The target is a HicB-like antitoxin from Alicyclobacillaceae: MAMKSKKTTDEKFGSDLPDSYFYPAIFTFGEDGVSVEFPDLDGCFTGGSDVQEAHRLAEDVLAGYLSILEEEGRPIPKPSVGKRFDLQENQEAVLVRAWMPPYRENYRTRAVKKTVTLPSWLKKAAEERHINFSRVLQEALMKQLGITVKSGSSDSEDWIE

The starting design is a 73-residue minibinder: NEFALELLERFMERAVQFAEKAAERFKKKMKKAKSEKEKKKIAKKFRKKMRRYFKSYSDIEALYLRIRRREEQ

Predicted complex (target, then binder):
């Protein structure tokens, strides 16, 4: 089976964040579907119509939740790996993996539109020189924010649209 | 960050959906219950679950509001 994944770098969020986290989830099986709760992560739950969908969405919600904690610099709770839970007969404890690189890339590469106003003479001069307004604005903002881009291994234009 | 706000909004919506589903299941279980002892067990489990959902919603909302205020500055 062919490998689909690409290596990613986590330059913005620190030097040594792990690519994966593992957290136990409690799957509750009902007549109308499966619900998923993460005992270590308040507010982190999901569900699906069957176990396959519930597990897929559990991986997604876990990675999303943890990416917010990473981005905000909040403590990441220790997972209760190896603990025995008090489960009901319709429940199962499942270890779920969060694959982090795509979520970290969303924080780096998500482009948004912003309307700006420029003096007419400046707009014309910049356009005549084929200046990329988005790239210039992004570089200037990063400089004012004190953000330094250390790696030149990837094309920096991939962050500017 | 707009991406974080979007995720937190989805988490809040999901917490409401789970609370609604729990209420539906509670009603069905109470209809099927055959004894007062069983009804008391069902109600106790439901109240415990709803407290957890509301606390989790409150925690997410606090984080959402903190991020939103920072983004508005």
């Amino acid at each position: 089976m062919a490998m689909k994944s690409k290596k990613t770098t986590d330059e913005k969020f620190g030097s040594d964040l792990p690519d994966s986290y593992f957290y136990p989830a409690i799957f509750t099986f009902g007549e109308d579907g499966v619900s998923v709760e993460f005992p270590d992560l308040d507010g982190c739950f999901t569900g699906g119509s069957d176990v396959q969908e519930a597990h897929r969405l559990a991986e997604d919600v876990l990675a999303g939740y943890l990416s917010i904690l990473e981005e905000e610099g909040r403590p990441i709770p220790k997972p209760s790996v190896g603990k025995r839970f008090d489960l009901q007969e319709n429940q199962e404890a499942v270890l779920v993996r969060a694959w982090m690189p795509p979520y970290r890339e969303n924080y780096r590469t998500r482009a948004v539109k912003k309307t700006v106003t420029l003096p007419s003479w400046l707009k014309k001069a910049a356009e005549e020189r084929h200046i990329n307004f988005s790239r210039v604005l992004q570089e200037a903002l990063m400089k004012q924010l004190g953000i330094t881009v250390k790696s030149g291994s990837s094309d920096s234009e991939d962050w500017i649209e | 960050n707009e991406f974080a706000l979007e995720l937190l909004e989805r988490f809040m919506e999901r917490a409401v959906q789970f609370a609604e589903k729990a209420a539906e299941r509670f009603k069905k279980k109470m209809k099927k219950a055959k004894s007062e002892k069983e009804k008391k067990k069902i109600a106790k489990k439901f109240r415990k679950k709803m407290r957890r959902y509301f606390k989790s919603y409150s925690d997410i909302e606090a984080l959402y509001l903190r991020i939103r205020r920072r983004e508005e500055q």

The binder lays two helices across a site that includes the target's strand residues Phe45 to Gly47 and a helical face from Val61 to Glu72, with acidic residues around the edges. All structures and binding effects here are computed, not measured. Each trial is compared with the reference, the best design so far, which is initially the starting design.

## Trial 1: position 14

What happens on swapping binder arginine 14 to tyrosine? The result is a large predicted loss. Arg14, in the first helix, rests against target Thr46, whereas the variant cannot be placed reliably. A rigid, uncharged ring may be a poor substitute for a flexible cation on this acidic surface.

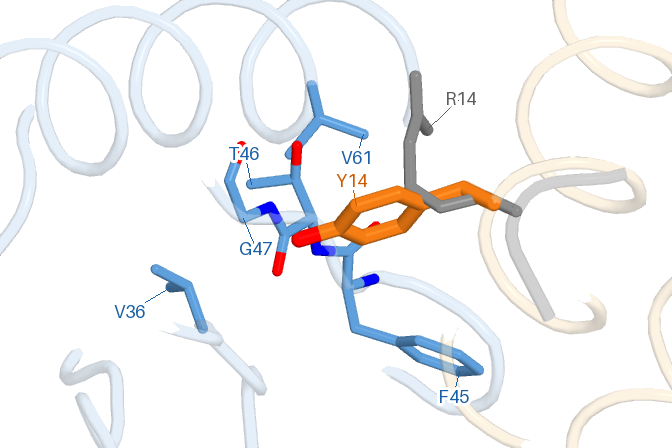
Arginine 14 to tyrosine near Phe45, Thr46 and Val61, with the old side chain gray, the new one orange and target residues blue. These views use one predicted model apiece and draw its polar contacts as dashes; the text follows the consensus of the predictions, so the two can differ.

## Trial 2: positions 18, 55 and 67

How does the binder fare with phenylalanine 18 to histidine, lysine 55 to arginine and isoleucine 67 to lysine? It is predicted to bind much worse. In the reference, Phe18 covers the target's Phe45 to Gly47, Lys55 grazes target Asp42, and Ile67 meets target Glu72. The variant has no dependable pose. Two hydrophobic contacts turn polar, but no single swap can be blamed.

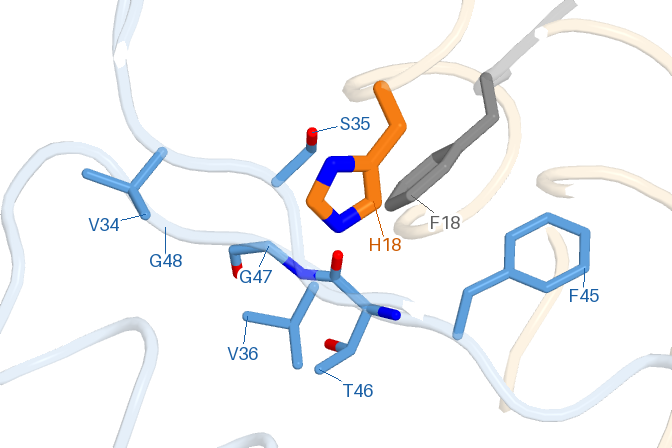
Phenylalanine 18 to histidine beside target Ser35, Phe45, Thr46 and Gly47.

## Trial 3: position 18

What about phenylalanine 18 to aspartate alone? This is computed to be strongly unfavorable. The binding arrangement becomes uncertain, probably because a short, charged side chain cannot cover the target strand as the ring does and is costly to shield from water.

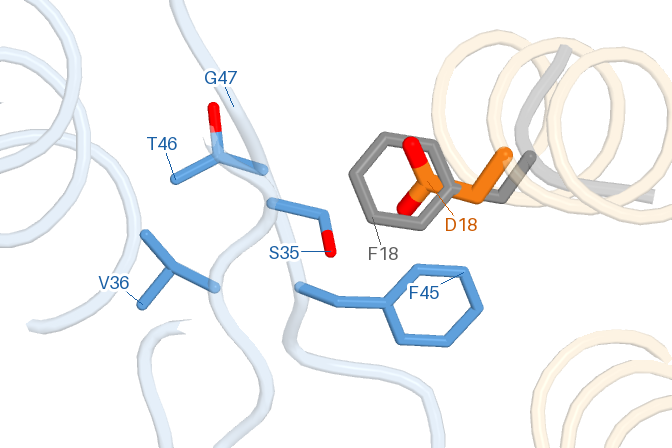
Phenylalanine 18 to aspartate beside target Phe45, Thr46 and Gly47.

## Trial 4: position 21

Does swapping lysine 21 to arginine matter? It brings a large predicted gain and becomes the reference. Lys21, in the first helix, has no lasting partner, but Arg21 lies against target Asp32. Binder Lys49 also forms a salt bridge with Asp32, and binder Arg25 reaches target Glu31, although contacts with target Tyr65 and Thr46 are lost. Arginine's broad, charged tip plausibly helps secure this acidic loop.

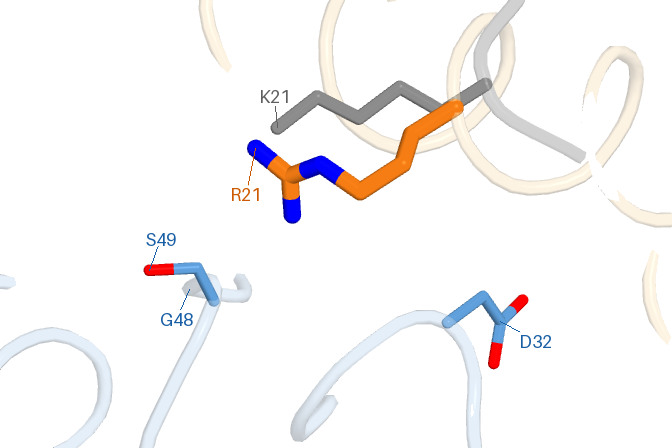
Lysine 21 to arginine near target Asp32, Gly48 and Ser49.

## Trial 5: positions 48 and 52

What follows from lysine 48 to glutamate together with arginine 52 to leucine? The binder is much less likely to bind, by the model. Arg52, in the second helix, makes a hydrogen bond to target Ser35 and a salt bridge to target Glu37. Leu52 touches target Glu37 and Phe45 but can form neither bond. Position 48 loses only a glancing contact with target Gln88. Arg52 seems the greater loss, though both swaps make the binder less positive.

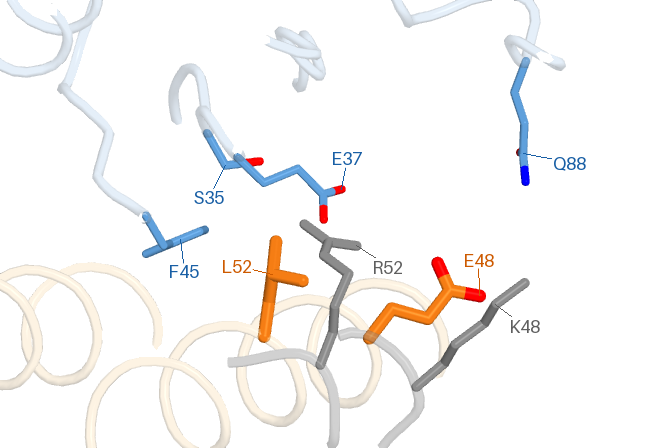
Arginine 52 to leucine and lysine 48 to glutamate near target Ser35, Glu37, Phe45 and Gln88.

## Trial 6: position 56

What does serine 56 to phenylalanine do? It is predicted to be very harmful. Ser56, in the second helix, sits against target Phe45. The ring extends to target Gly43 and Cys44, but the pose shifts, and binder Ala4 leaves target Ile68. The space is probably too tight for so much bulk.

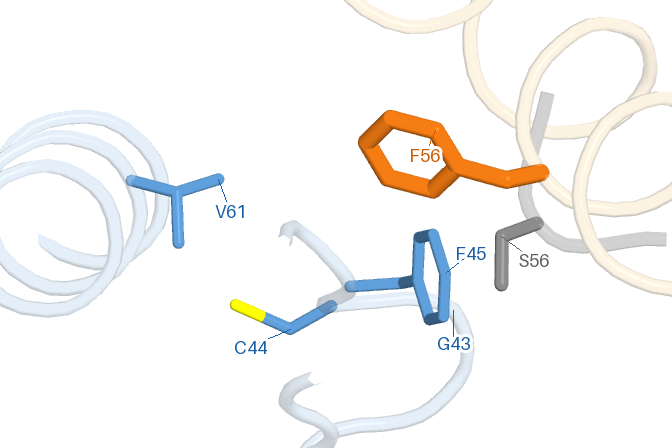
Serine 56 to phenylalanine beside target Gly43, Cys44 and Phe45.

## Trial 7: positions 14, 22 and 67

How do arginine 14 to leucine, alanine 22 to isoleucine and isoleucine 67 to leucine fare together? They give a large predicted loss. In the current reference, Arg14 forms a salt bridge with target Asp60, Ala22 skims target Asp32, and Ile67 touches target Glu72. The variant finds no convincing placement. Removing Arg14 is a suspect, given trial 1, but the other swaps may contribute.

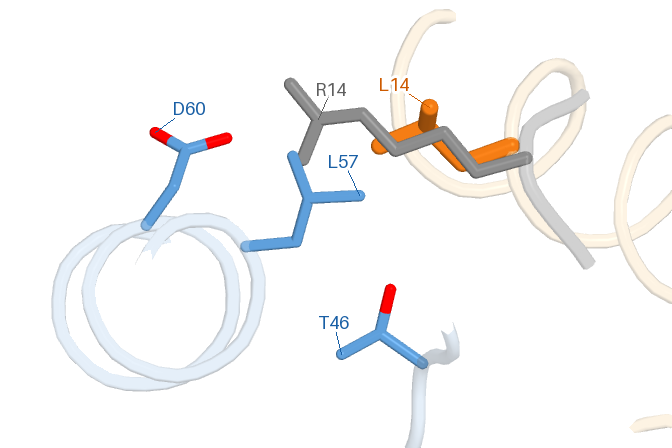
Arginine 14 to leucine near target Thr46, Leu57 and Asp60.

## Trial 8: position 63

What comes of swapping leucine 63 to alanine? The design is predicted to bind much worse. Leu63 only brushes target Ile68 and Arg74, yet with alanine the pose becomes unreliable. Such faint contacts do not explain the result; leucine may also support the binder's own fold.

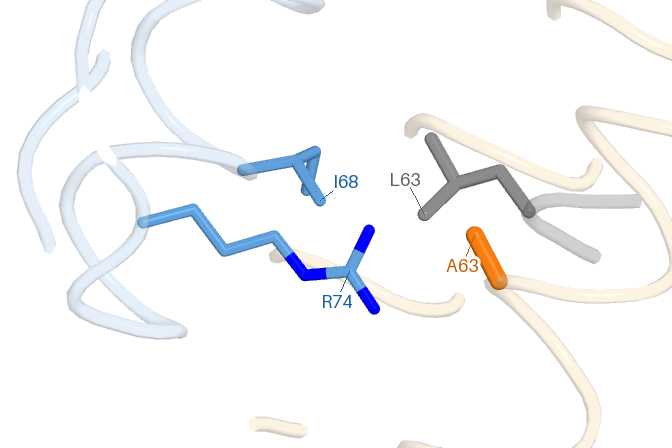
Leucine 63 to alanine near target Ile68 and Arg74.

## Trial 9: positions 18 and 41

What is the effect of phenylalanine 18 to methionine with lysine 41 to glutamate? The pair is computed to be favorable and becomes the reference. Phe18 by now lies over target Gly33 to Ser35 and Gly47. Met18 keeps Ser35 and Gly47 and adds target Phe45 and Thr46. A flexible hydrophobic chain may follow these strands better than a ring. Position 41 has no steady contact either way, but its contribution cannot be separated.

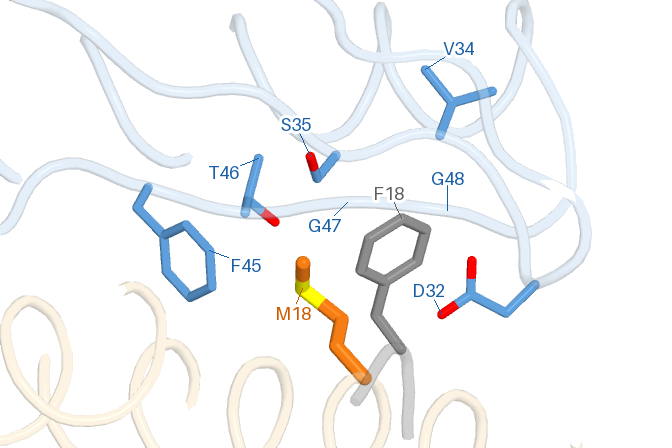
Phenylalanine 18 to methionine beside target Ser35, Phe45, Thr46 and Gly47.

## Trial 10: position 21

How does arginine 21 to histidine compare? It is computed to be highly unfavorable. Arg21 leans on target Asp32, while the variant has no trustworthy pose. Histidine is shorter and mostly neutral. Since lysine also falls short here, both charge and the shape of arginine's tip seem to matter.

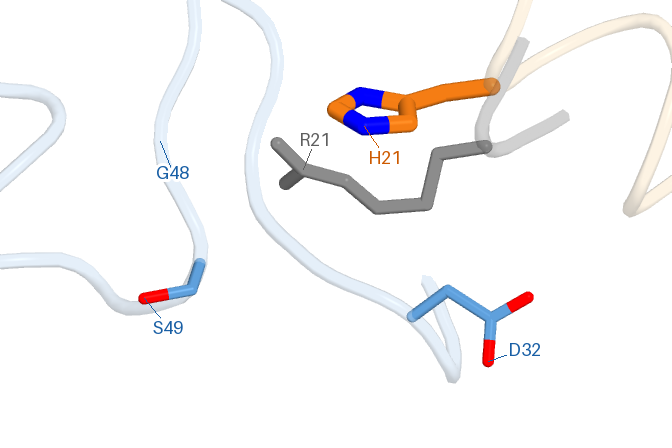
Arginine 21 to histidine near target Asp32, Gly48 and Ser49.

## Trial 11: position 29

What does lysine 29 to arginine change? It is predicted to be harmless, with no real gain, so the reference stays. Lys29's salt bridge with target Glu31 gives way to a light touch, and some distant contacts fade. This peripheral position in the first helix apparently tolerates either cation.

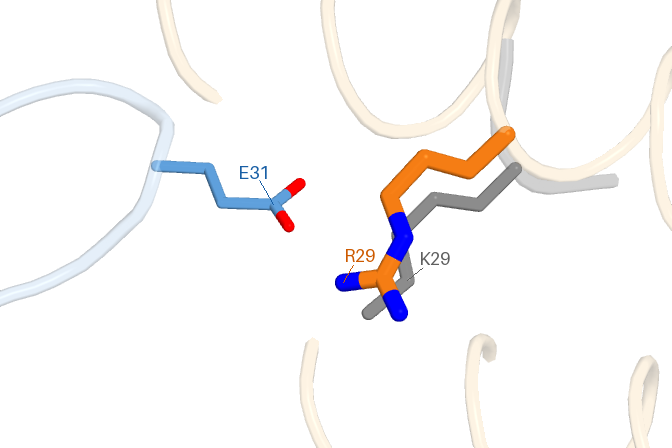
Lysine 29 to arginine beside target Glu31.

## Trial 12: positions 6 and 56

What results from glutamate 6 to methionine plus serine 56 to alanine? The model makes binding far less likely. Glu6, early in the first helix, has no regular partner, while Met6 reaches target Val149. Ala56 keeps target Phe45 but loses target Gly43. The pose shifts, with binder Phe3 trading target Asn106 and Tyr107 for Arg108. This trial alone cannot tell the swaps apart.

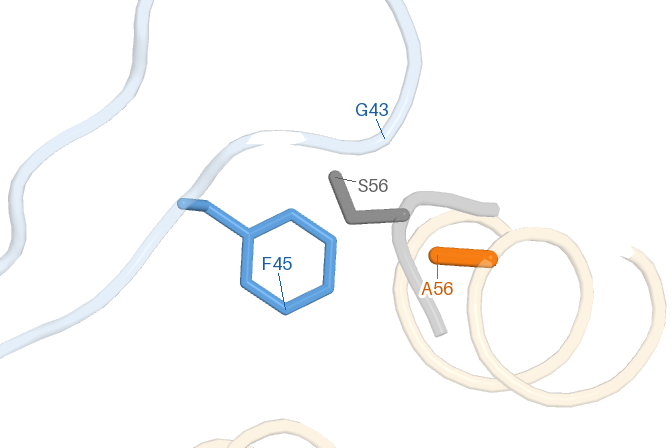
Serine 56 to alanine beside target Gly43 and Phe45.

## Trial 13: position 56

And serine 56 to alanine by itself? It is computed to be about neutral, and the reference stays. Ala56 again keeps target Phe45 and loses Gly43, so smallness seems to matter more than the hydroxyl. The predicted loss in trial 12 therefore points to Met6, alone or combined with Ala56.

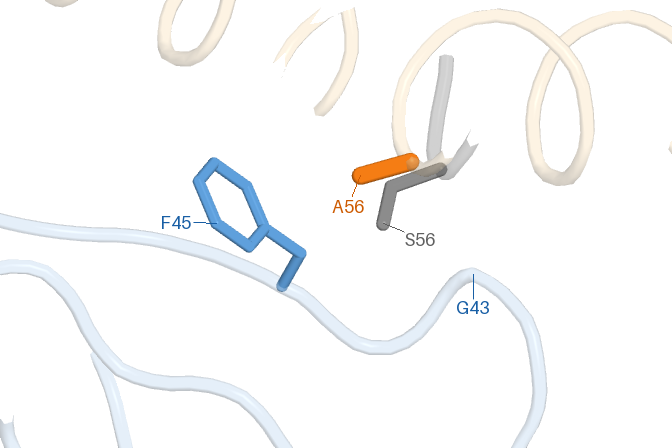
Serine 56 to alanine, as a single swap, beside target Gly43 and Phe45.

## Trial 14: position 60

What happens with isoleucine 60 to asparagine? The swap is predicted to be very harmful. Ile60, in the second helix, fits against target Gly43 and Tyr65. Asn60 makes a hydrogen bond to the Gly43 backbone but loses Tyr65. That bond apparently cannot repay the lost hydrophobic packing.

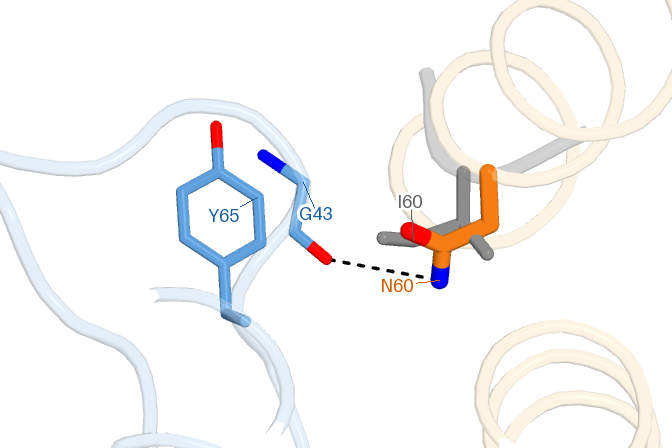
Isoleucine 60 to asparagine near target Gly43 and Tyr65.

## Trial 15: position 22

Does alanine 22 to glycine make a difference? It causes a large predicted loss. Ala22's slight contact with target Asp32 disappears, as do binder Arg25's salt bridge with target Glu31 and binder Arg14's contact with target Leu57. Glycine may loosen the first helix, which carries both arginines.

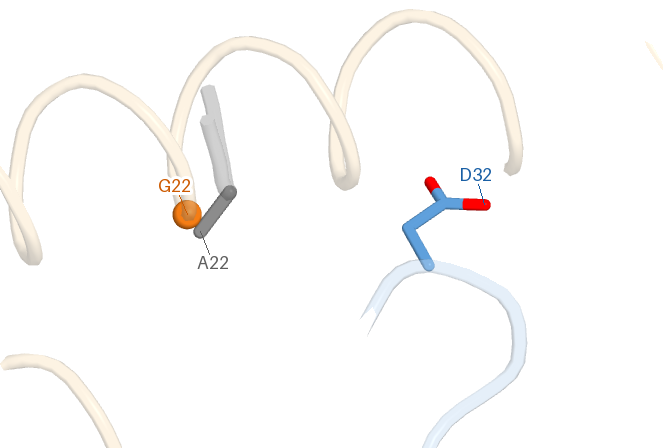
Alanine 22 to glycine near target Asp32.

## Trial 16: positions 6, 59 and 63

What about glutamate 6 to methionine, aspartate 59 to valine and leucine 63 to methionine? This design is predicted to bind better and becomes the reference. The previously unpartnered position 6 now meets target Lys150. Val59 keeps aspartate's contacts with target Asp42 and Gly43, without placing one negative charge beside another. Met63 retains target Ile68 and adds Tyr65, while binder Arg66 gains a salt bridge with target Glu72. Charge relief and fuller packing are plausible causes, but no swap is isolated, and Met6 remains doubtful after trial 12.

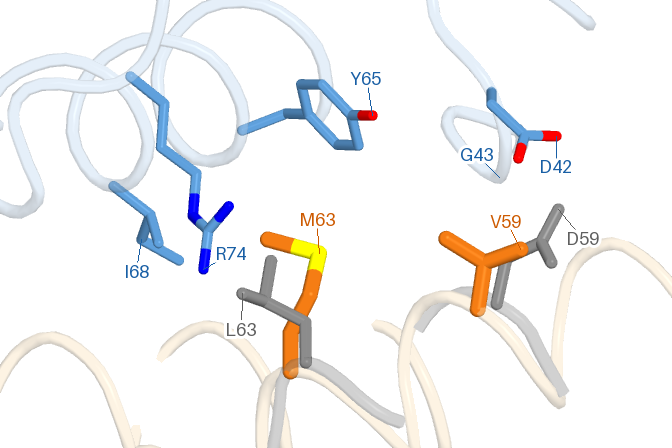
Aspartate 59 to valine and leucine 63 to methionine near target Asp42, Gly43, Tyr65, Ile68 and Arg74.

## The resulting design

The best design overall comes from trial 16: NEFALMLLERFMERAVQMAERAAERFKKKMKKAKSEKEKKEIAKKFRKKMRRYFKSYSVIEAMYLRIRRREEQ

It carries Met6, Met18, Arg21, Glu41, Val59 and Met63, and is predicted to bind far better than the start, with a confidently modelled interface.

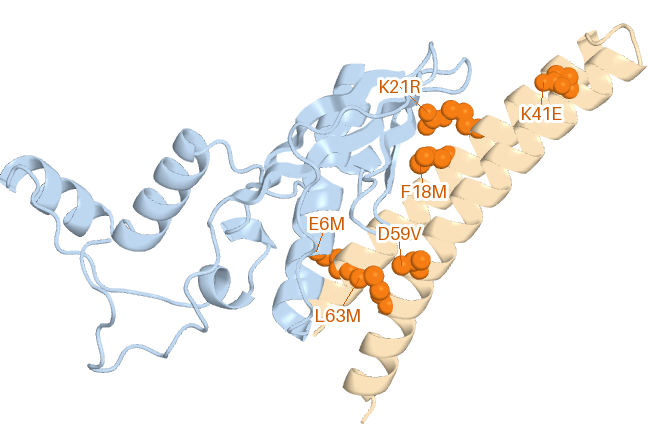
The final complex, with the target pale blue, the binder pale orange and side chains that differ from the start as orange spheres.

## What this target wants

The predictions favor a hydrophobic center: binder Met18 over the target's strands, Ile60 against target Tyr65, and a sizeable nonpolar residue at 63 beside target Ile68. Binder Phe3, Leu7, Leu8, Phe11 and Tyr53 also pack in the modelled interface, though none was varied.

Around that center, the predictions favor positive side chains facing the target's acids, especially Arg21 at target Asp32, along with Arg14 near target Asp60 and probably Arg52 at target Glu37. Position 29 accepts lysine or arginine, and an uncharged residue at 59 may suit target Asp42.

They also favor keeping position 56 small and retaining alanine at 22. The swaps to avoid, by these predictions, bring bulk to 56, polar side chains to 18 or 60, glycine to 22, alanine to 63, or the loss of an interface arginine at 14, 21 or, less certainly, 52.